# Fitting a minibinder to DnrO

A histidine sat partway along one helix of the binding site on DnrO, a protein from Pseudomonadota, offering a ring that can both stack and hydrogen-bond. Facing it was a 63-residue minibinder with two helices.

Target sequence, possibly one domain of the protein: MRSTKVSISLMLVMSFVTADAAETDHHHHGDAGTALQRNAGQLWMTDAALRESMAALRVTFASHHQEIHNGSLSADGYTSLATTTENTIARVIAQCQLEPEADAQLHLILSKLMDAAQEMRHTTDLSHARRAAIQAINALNAYPEHFDDPSFVPIEEREVSVLKSSAIDKEPSSPHP

Starting binder: MRKSEKYLRETLKLFAPYIRRALRKLINNPEEFTDEDRFVLDIYKALQKKAARYIEEEEKEEQ

Modelled complex:
């Protein structure tokens, strides 16, 4: 009973494959019909597989955040980030089990991460790869704004966000200006 | 539209450029096919499996 699903997917792919090269430009800046939304004003539910994968990816980008920000990350560093990002996307898609509407919203974030990962691999221009890594960080920071994962802290090294009730070791933040 | 059909259409559209590029390499330029293209096809397979599960769940709910 599974052949029908393969046929549906093949038909959709054949439709997109017949579009010529115009579709291969990283796509649609317009975001028509693809803007992230919340679930009627509330955060989408998450499962453990999603939370674990996003936390791991957060750690990876956060550990390189300073080098990305100041432009000192190497070409091999950007390639490694791209590989880790792609592997995480594949793991999340394969393992998370969300409601279909939540899953579709998650895939908007994963699509932005995939775009960024592909651009980070083009390391003949490190400033381009750097901008792509920043876009990946922006996509990661959008995740906790739409999904219920309270342990995911946005990546912000220079600005101390006040997670005041749970300010931990990092120190409370001395105020930034 | 059914949730499963909306999921399939919108999700595959988001990843279609990458899937199309990987398939085009496999068919036309296999020497350019990379491990990254294989990751993309693994994503495609995972998306198909999820879509199939949602379709089955909706068909059961309609009984």
């Amino acid at each position: 009973m599974r052949s029908t699903k393969v046929s549906i997917s093949l038909m959709l792919v054949m439709s997109f494959v017949t579009a010529d090269a115009a579709e291969t430009d990283h796509h649609h800046h317009g975001d028509a019909g693809t803007a992230l939304q919340r679930n009627a004003g509330q955060l989408w539910m998450t499962d453990a597989a999603l939370r674990e994968s996003m936390a791991a990816l957060r750690v990876t980008f956060a550990s390189h955040h300073q080098e990305i920000h100041n432009g000192s990350l190497s070409a091999d560093g950007y390639t490694s980030l791209a590989t880790t990002t792609e592997n995480t996307i594949a793991r999340v898609i394969a393992q998370c089990q969300l409601e279909p509407e939540a899953d579709a919203q998650l895939h908007l974030i994963l699509s932005k991460l995939m775009d960024a990962a592909q651009e980070m691999r083009h390391t003949t221009d490190l400033s381009h790869a750097r901008r792509a890594a920043i876009q990946a960080i922006n996509a990661l920071n959008a995740y906790p704004e739409h999904f219920d994962d309270p342990s995911f802290v946005p990546i912000e090294e220079r600005e101390v966000s006040v997670l005041k009730s749970s300010a931990i070791d990092k120190e409370p933040s001395s105020p930034h200006p | 539209m059914r949730k499963s059909e909306k999921y399939l259409r919108e999700t595959l559209k988001l990843f279609a450029p990458y899937i199309r590029r990987a398939l085009r390499k496999l068919i036309n330029n296999p020497e350019e096919f990379t491990d990254e293209d294989r990751f993309v096809l693994d994503i495609y397979k995972a998306l198909q499996k999820k879509a199939a599960r949602y379709i089955e769940e909706e068909e059961k709910e309609e009984q």

Every structure and binding effect here was calculated, and none was measured. Each round mutated the working design, meaning the best so far, and was compared with it.

## Round 1: L14F and E56K

Predicted binding by the L14F/E56K variant trailed that of the working design. Binder L14 had rested against target H107, L108 and S111, while binder E56 had no lasting contact. The variant could not be placed reliably. A rigid ring may have crowded the leucine's spot, but the two mutations were not separated.

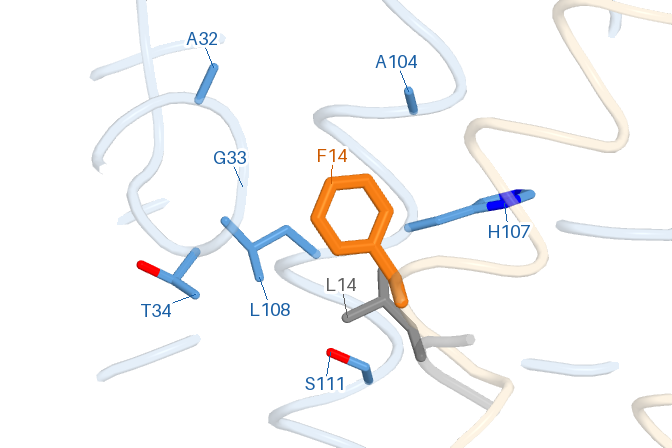
L14F near target H107, L108 and S111, with the old side chain gray, the new one orange and target residues blue. The close-ups each come from a single predicted structure, whose polar contacts are dashed; the discussion ignores those that don't recur across predictions.

## Round 2: E36R

E36R brought a predicted gain in affinity and became the working design. In helix 2, binder E36 had formed a salt bridge with target R121. The arginine still leaned on R121, now setting like charges together, and binder K50 stopped packing against target I93. These changes did not explain the gain.

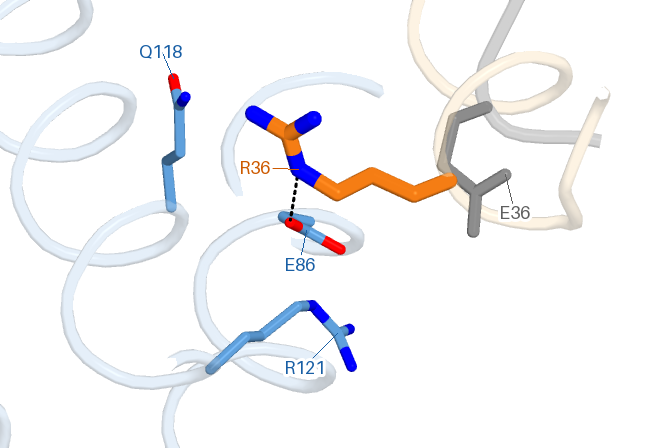
E36R with target E86, Q118 and R121.

## Round 3: Q48W

Were the binder to take on Q48W, the expected result would be a large loss of binding. Binder Q48, in helix 2, had only grazed target L10 and M14. With tryptophan, no dependable complex emerged, perhaps because there was too little room for its double ring.

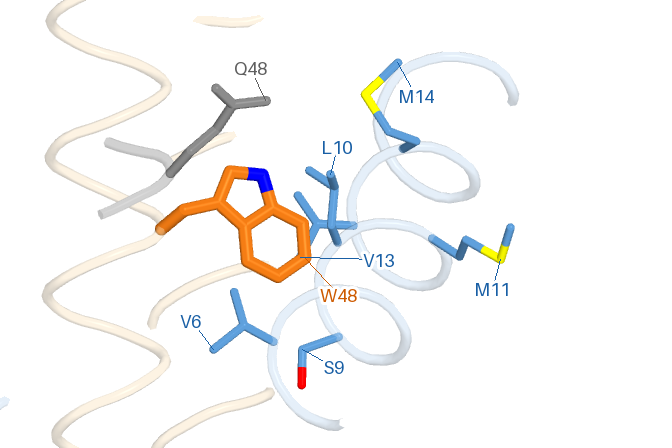
Q48W near target L10, V13 and M14.

## Round 4: R38F

Modelled binding by the R38F variant surpassed that of the working design, so the mutation stayed. Neither side chain at this helix 2 position held a steady contact with the target, and binder Y18 lost its packing against target D115. A positive charge had given way to an aromatic ring, but the contacts left the improvement unexplained.

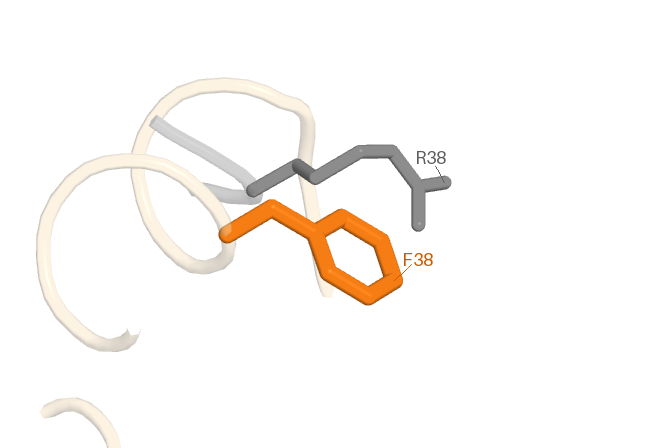
R38F, with no target residue near enough to draw.

## Round 5: E59Y

E59Y left predicted affinity about level and was not adopted. Near the end of helix 2, tyrosine lay against target K5 just as glutamate had, and binder K13 picked up target F16. The negative charge here seemed dispensable.

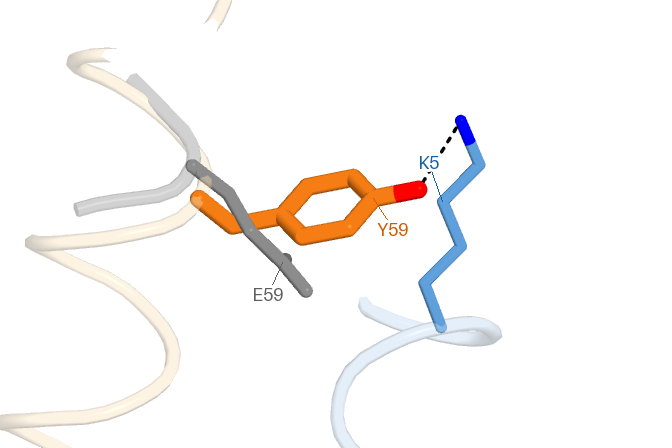
E59Y beside target K5.

## Round 6: R20M and E59V

With R20M and E59V, the binder would be expected to bind about as before, so neither was kept. Binder R20 had touched target A21, and binder E59 target K5, but both hydrophobic replacements lost touch. The binder shifted, adding packing between its F15 and target I93, plus hydrogen bonds from its Y18 to the target D115 backbone and its R21 to target Q118. Gains and losses may have cancelled.

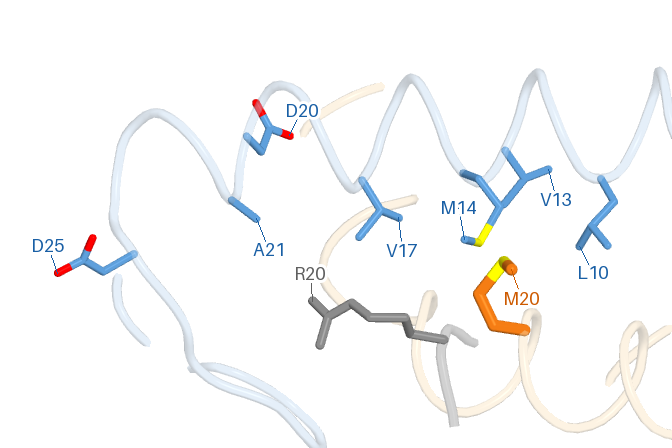
R20M near target V17, D20 and A21.

## Round 7: Y7P

The Y7P variant outdid the working design in predicted binding and replaced it. Binder Y7 had covered target P100, D103, A104 and H107, hydrogen-bonding to D103. The smaller proline met just P100 and E101 of the target. Meanwhile, binder S4 reached target P100, binder Y54 settled against target D103, and binder K50 hydrogen-bonded to target H107.

Proline is often tolerated near the start of a helix, as here, and removing the bulky ring may have let the neighbours close in.

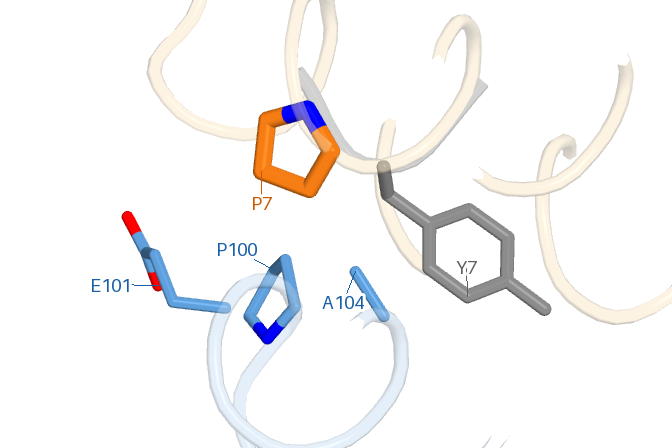
Y7P with target P100, E101 and A104, the old binder overlaid on the new pose.

## Round 8: F39L

F39L caused a steep drop in predicted affinity and was discarded. From helix 2, binder F39 had spanned target E86, I89, A90 and M114, whereas leucine held on to nothing. The binder moved, bringing its Q48 against target M14 but breaking its R20 salt bridge to target D20, its R36 contact with target R121 and its K50 bond to target H107. Leucine apparently could not fill this largely nonpolar patch as the flat ring had.

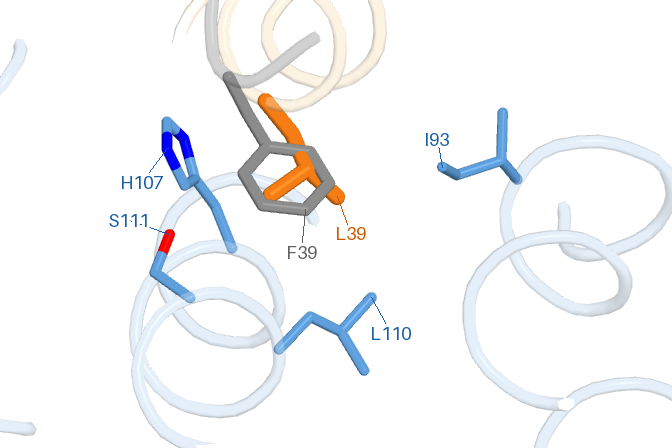
F39L near target I93, H107, L110 and S111, the old binder overlaid on the new pose.

## Round 9: F15V

Were the binder to carry F15V, the predicted result would be much weaker binding. Binder F15 had reached from helix 1 to target I93, H107, S111 and M114. The valine variant found no convincing placement. So short a side chain probably left a hollow in the middle of the interface.

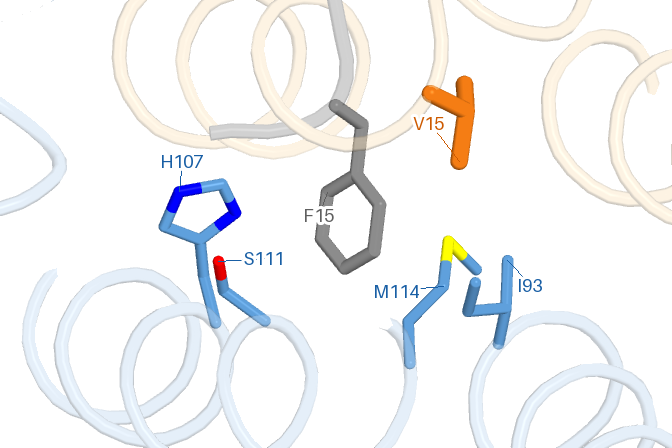
F15V with target I93, H107, S111 and M114.

## Round 10: L14F and L26I

Computed binding by the L14F/L26I variant fell far behind that of the working design. Binder L14 had still been seated on target H107, L108 and S111, and binder L26 had no stable target partner. Again the complex could not be modelled with confidence. Two losses sharing L14F cast suspicion on the ring, though it was never tested alone.

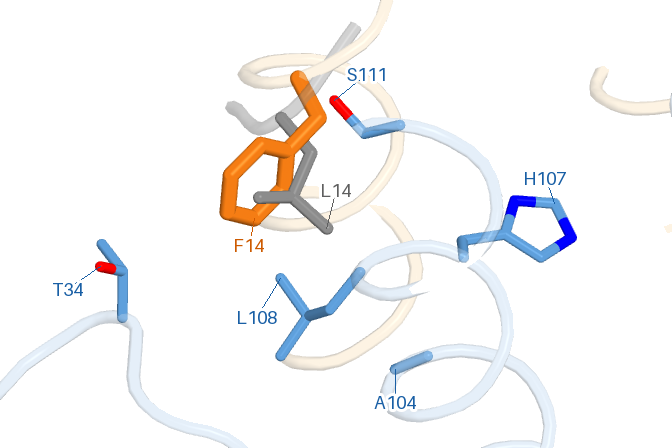
L14F near target A104, H107, L108 and S111.

## Round 11: F39W

F39W gave a large predicted loss of affinity. Tryptophan kept the phenylalanine's contacts with target E86, I89 and M114 and hydrogen-bonded to the E86 backbone, but gave up A90. The binder shifted, parting its F15 from target S111 and its R20 from target D20. With both smaller and larger replacements faring badly, this patch appeared to be sized for phenylalanine.

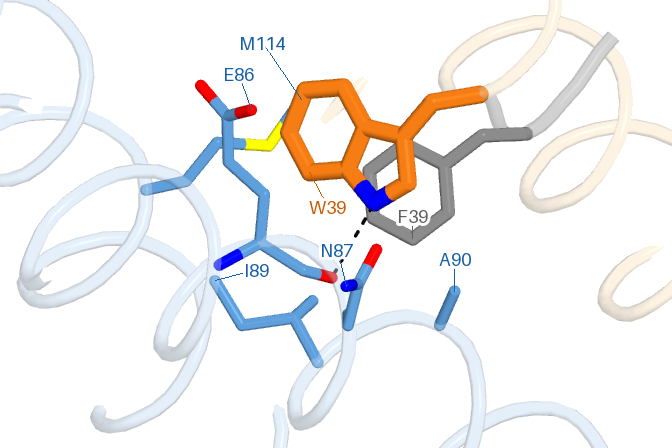
F39W with target E86, I89, A90 and M114.

## Round 12: I27L and V40T

Taking on I27L and V40T would, by prediction, weaken binding. Binder position 27 made no regular target contact either way, and threonine at 40 skimmed target M114 as valine had. The pose moved, and binder R20 met target F16. The binder's own packing may have been disturbed, but the contacts singled out neither mutation.

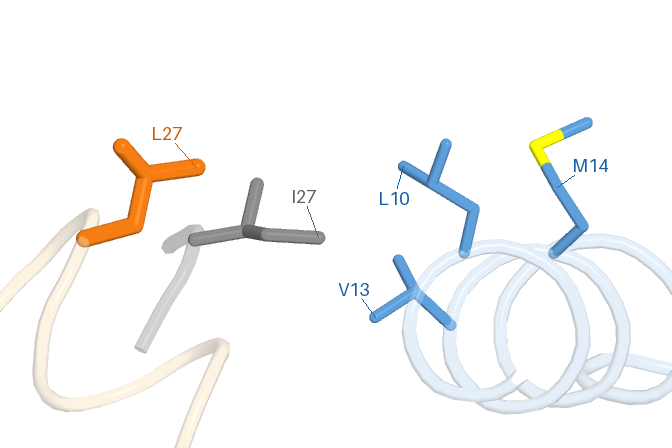
I27L near target L10, V13 and M14.

## Round 13: K3F

Predicted binding by the K3F variant lagged far behind that of the working design. In the binder's opening loop, lysine and phenylalanine alike only brushed target E101. Losing a positive charge near that acid may have mattered, but such faint contact hardly explained so large a drop.

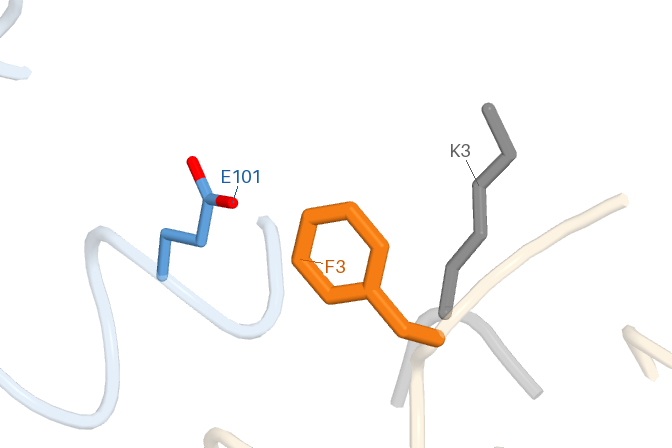
K3F beside target E101, the old binder overlaid on the new pose.

## Round 14: L12W and K45E

L12W with K45E raised predicted affinity, and both entered the working design. Neither original residue had engaged the target steadily. Now binder W12, in helix 1, lay against target F16, and binder E45, in helix 2, against target L12. Binder D42 also gained a salt bridge to target K5. Aromatic packing and a more acidic surface near that lysine could both have helped, so the credit belonged to the pair.

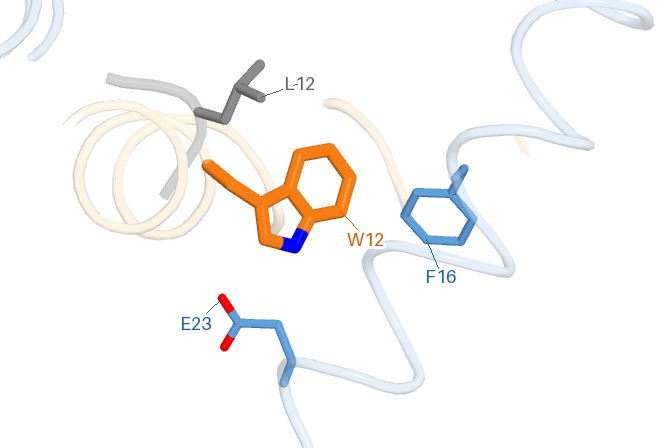
L12W with target F16 and E23.

## Round 15: E10T

Were the binder to adopt E10T, little change in binding would be expected, and the working design stood. Both side chains at this helix 1 position merely grazed target A104. Binder Y18 gained a hydrogen bond to the target D115 backbone, while binder L23 and Y44 slipped off target F16 and binder F39 off target I89. Position 10 itself seemed peripheral.

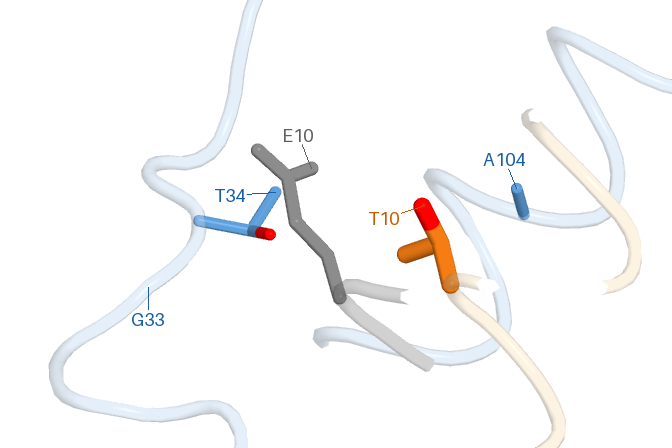
E10T near target G33, T34 and A104.

## Round 16: F15W and D42E

Modelled binding by the F15W/D42E variant resembled that of the working design, which was retained. Binder W15 kept target H107, S111 and M114, added I89, I93 and L110, and hydrogen-bonded to H107. Binder E42 preserved the salt bridge to target K5.

Elsewhere, binder Y18 and K50 gained hydrogen bonds to the target backbone, but binder T11 lost its bond to target H107, and binder L23 and F39 lost packing. The larger ring seemed to fit, possibly at its neighbours' expense.

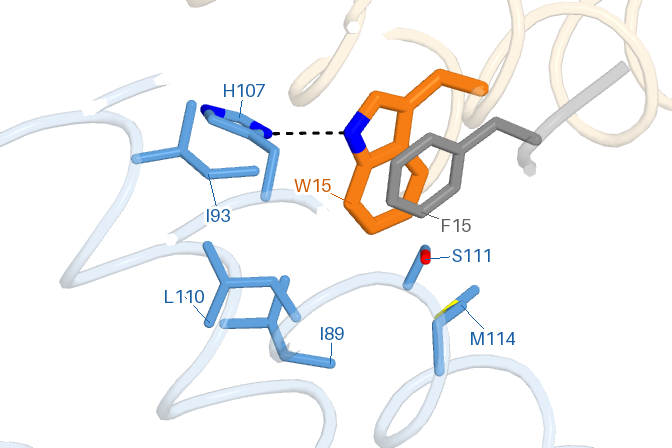
F15W among target I89, I93, H107, L110, S111 and M114.

## The resulting design

The best design came from round 14 and carried Y7P, L12W, E36R, R38F and K45E. It had a confidently modelled interface and was predicted to bind far better than the start.

Final binder: MRKSEKPLRETWKLFAPYIRRALRKLINNPEEFTDRDFFVLDIYEALQKKAARYIEEEEKEEQ

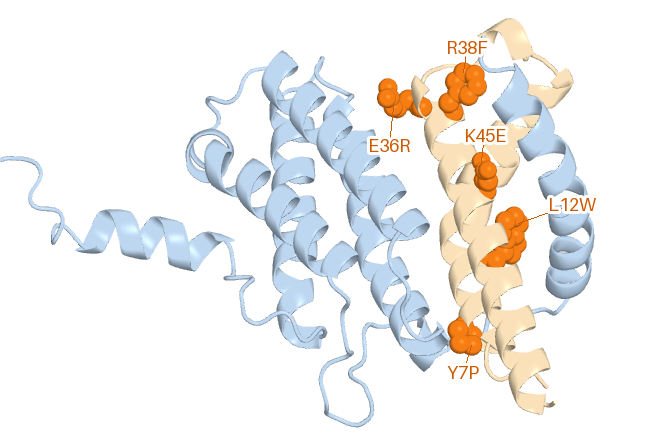
The final complex, with the target pale blue, the binder pale orange and side chains that differ from the start as orange spheres.

## What the predictions favor

The predictions favored a hydrophobic core, with an aromatic ring at binder 15 against target H107, S111 and M114, and phenylalanine at binder 39 over target I89, A90 and M114. Binder L14 lay beside target L108, and binder I43, A46 and L47 covered target I93.

Polar groups bordered that core. Binder T11 and K50 hydrogen-bonded to target H107, binder K50 and Y54 engaged target D103, and binder Y18 bonded to target D115. Salt bridges joined binder R20 to target D20 and binder D42 to target K5.

At the edges, the models preferred proline at binder 7 by target P100, and the binder's W12 and E45 together on target F16 and L12. They also favored binder R36 and F38, which in the final complex formed a salt bridge with target E86 and touched target R2, respectively, offering possible reasons for their earlier gains.

The predictions argued against shrinking binder F15, resizing F39, or putting bulky rings at binder 3, 48 and probably 14, and against the I27L/V40T pair. Light contact with the target did not make a position safe to change.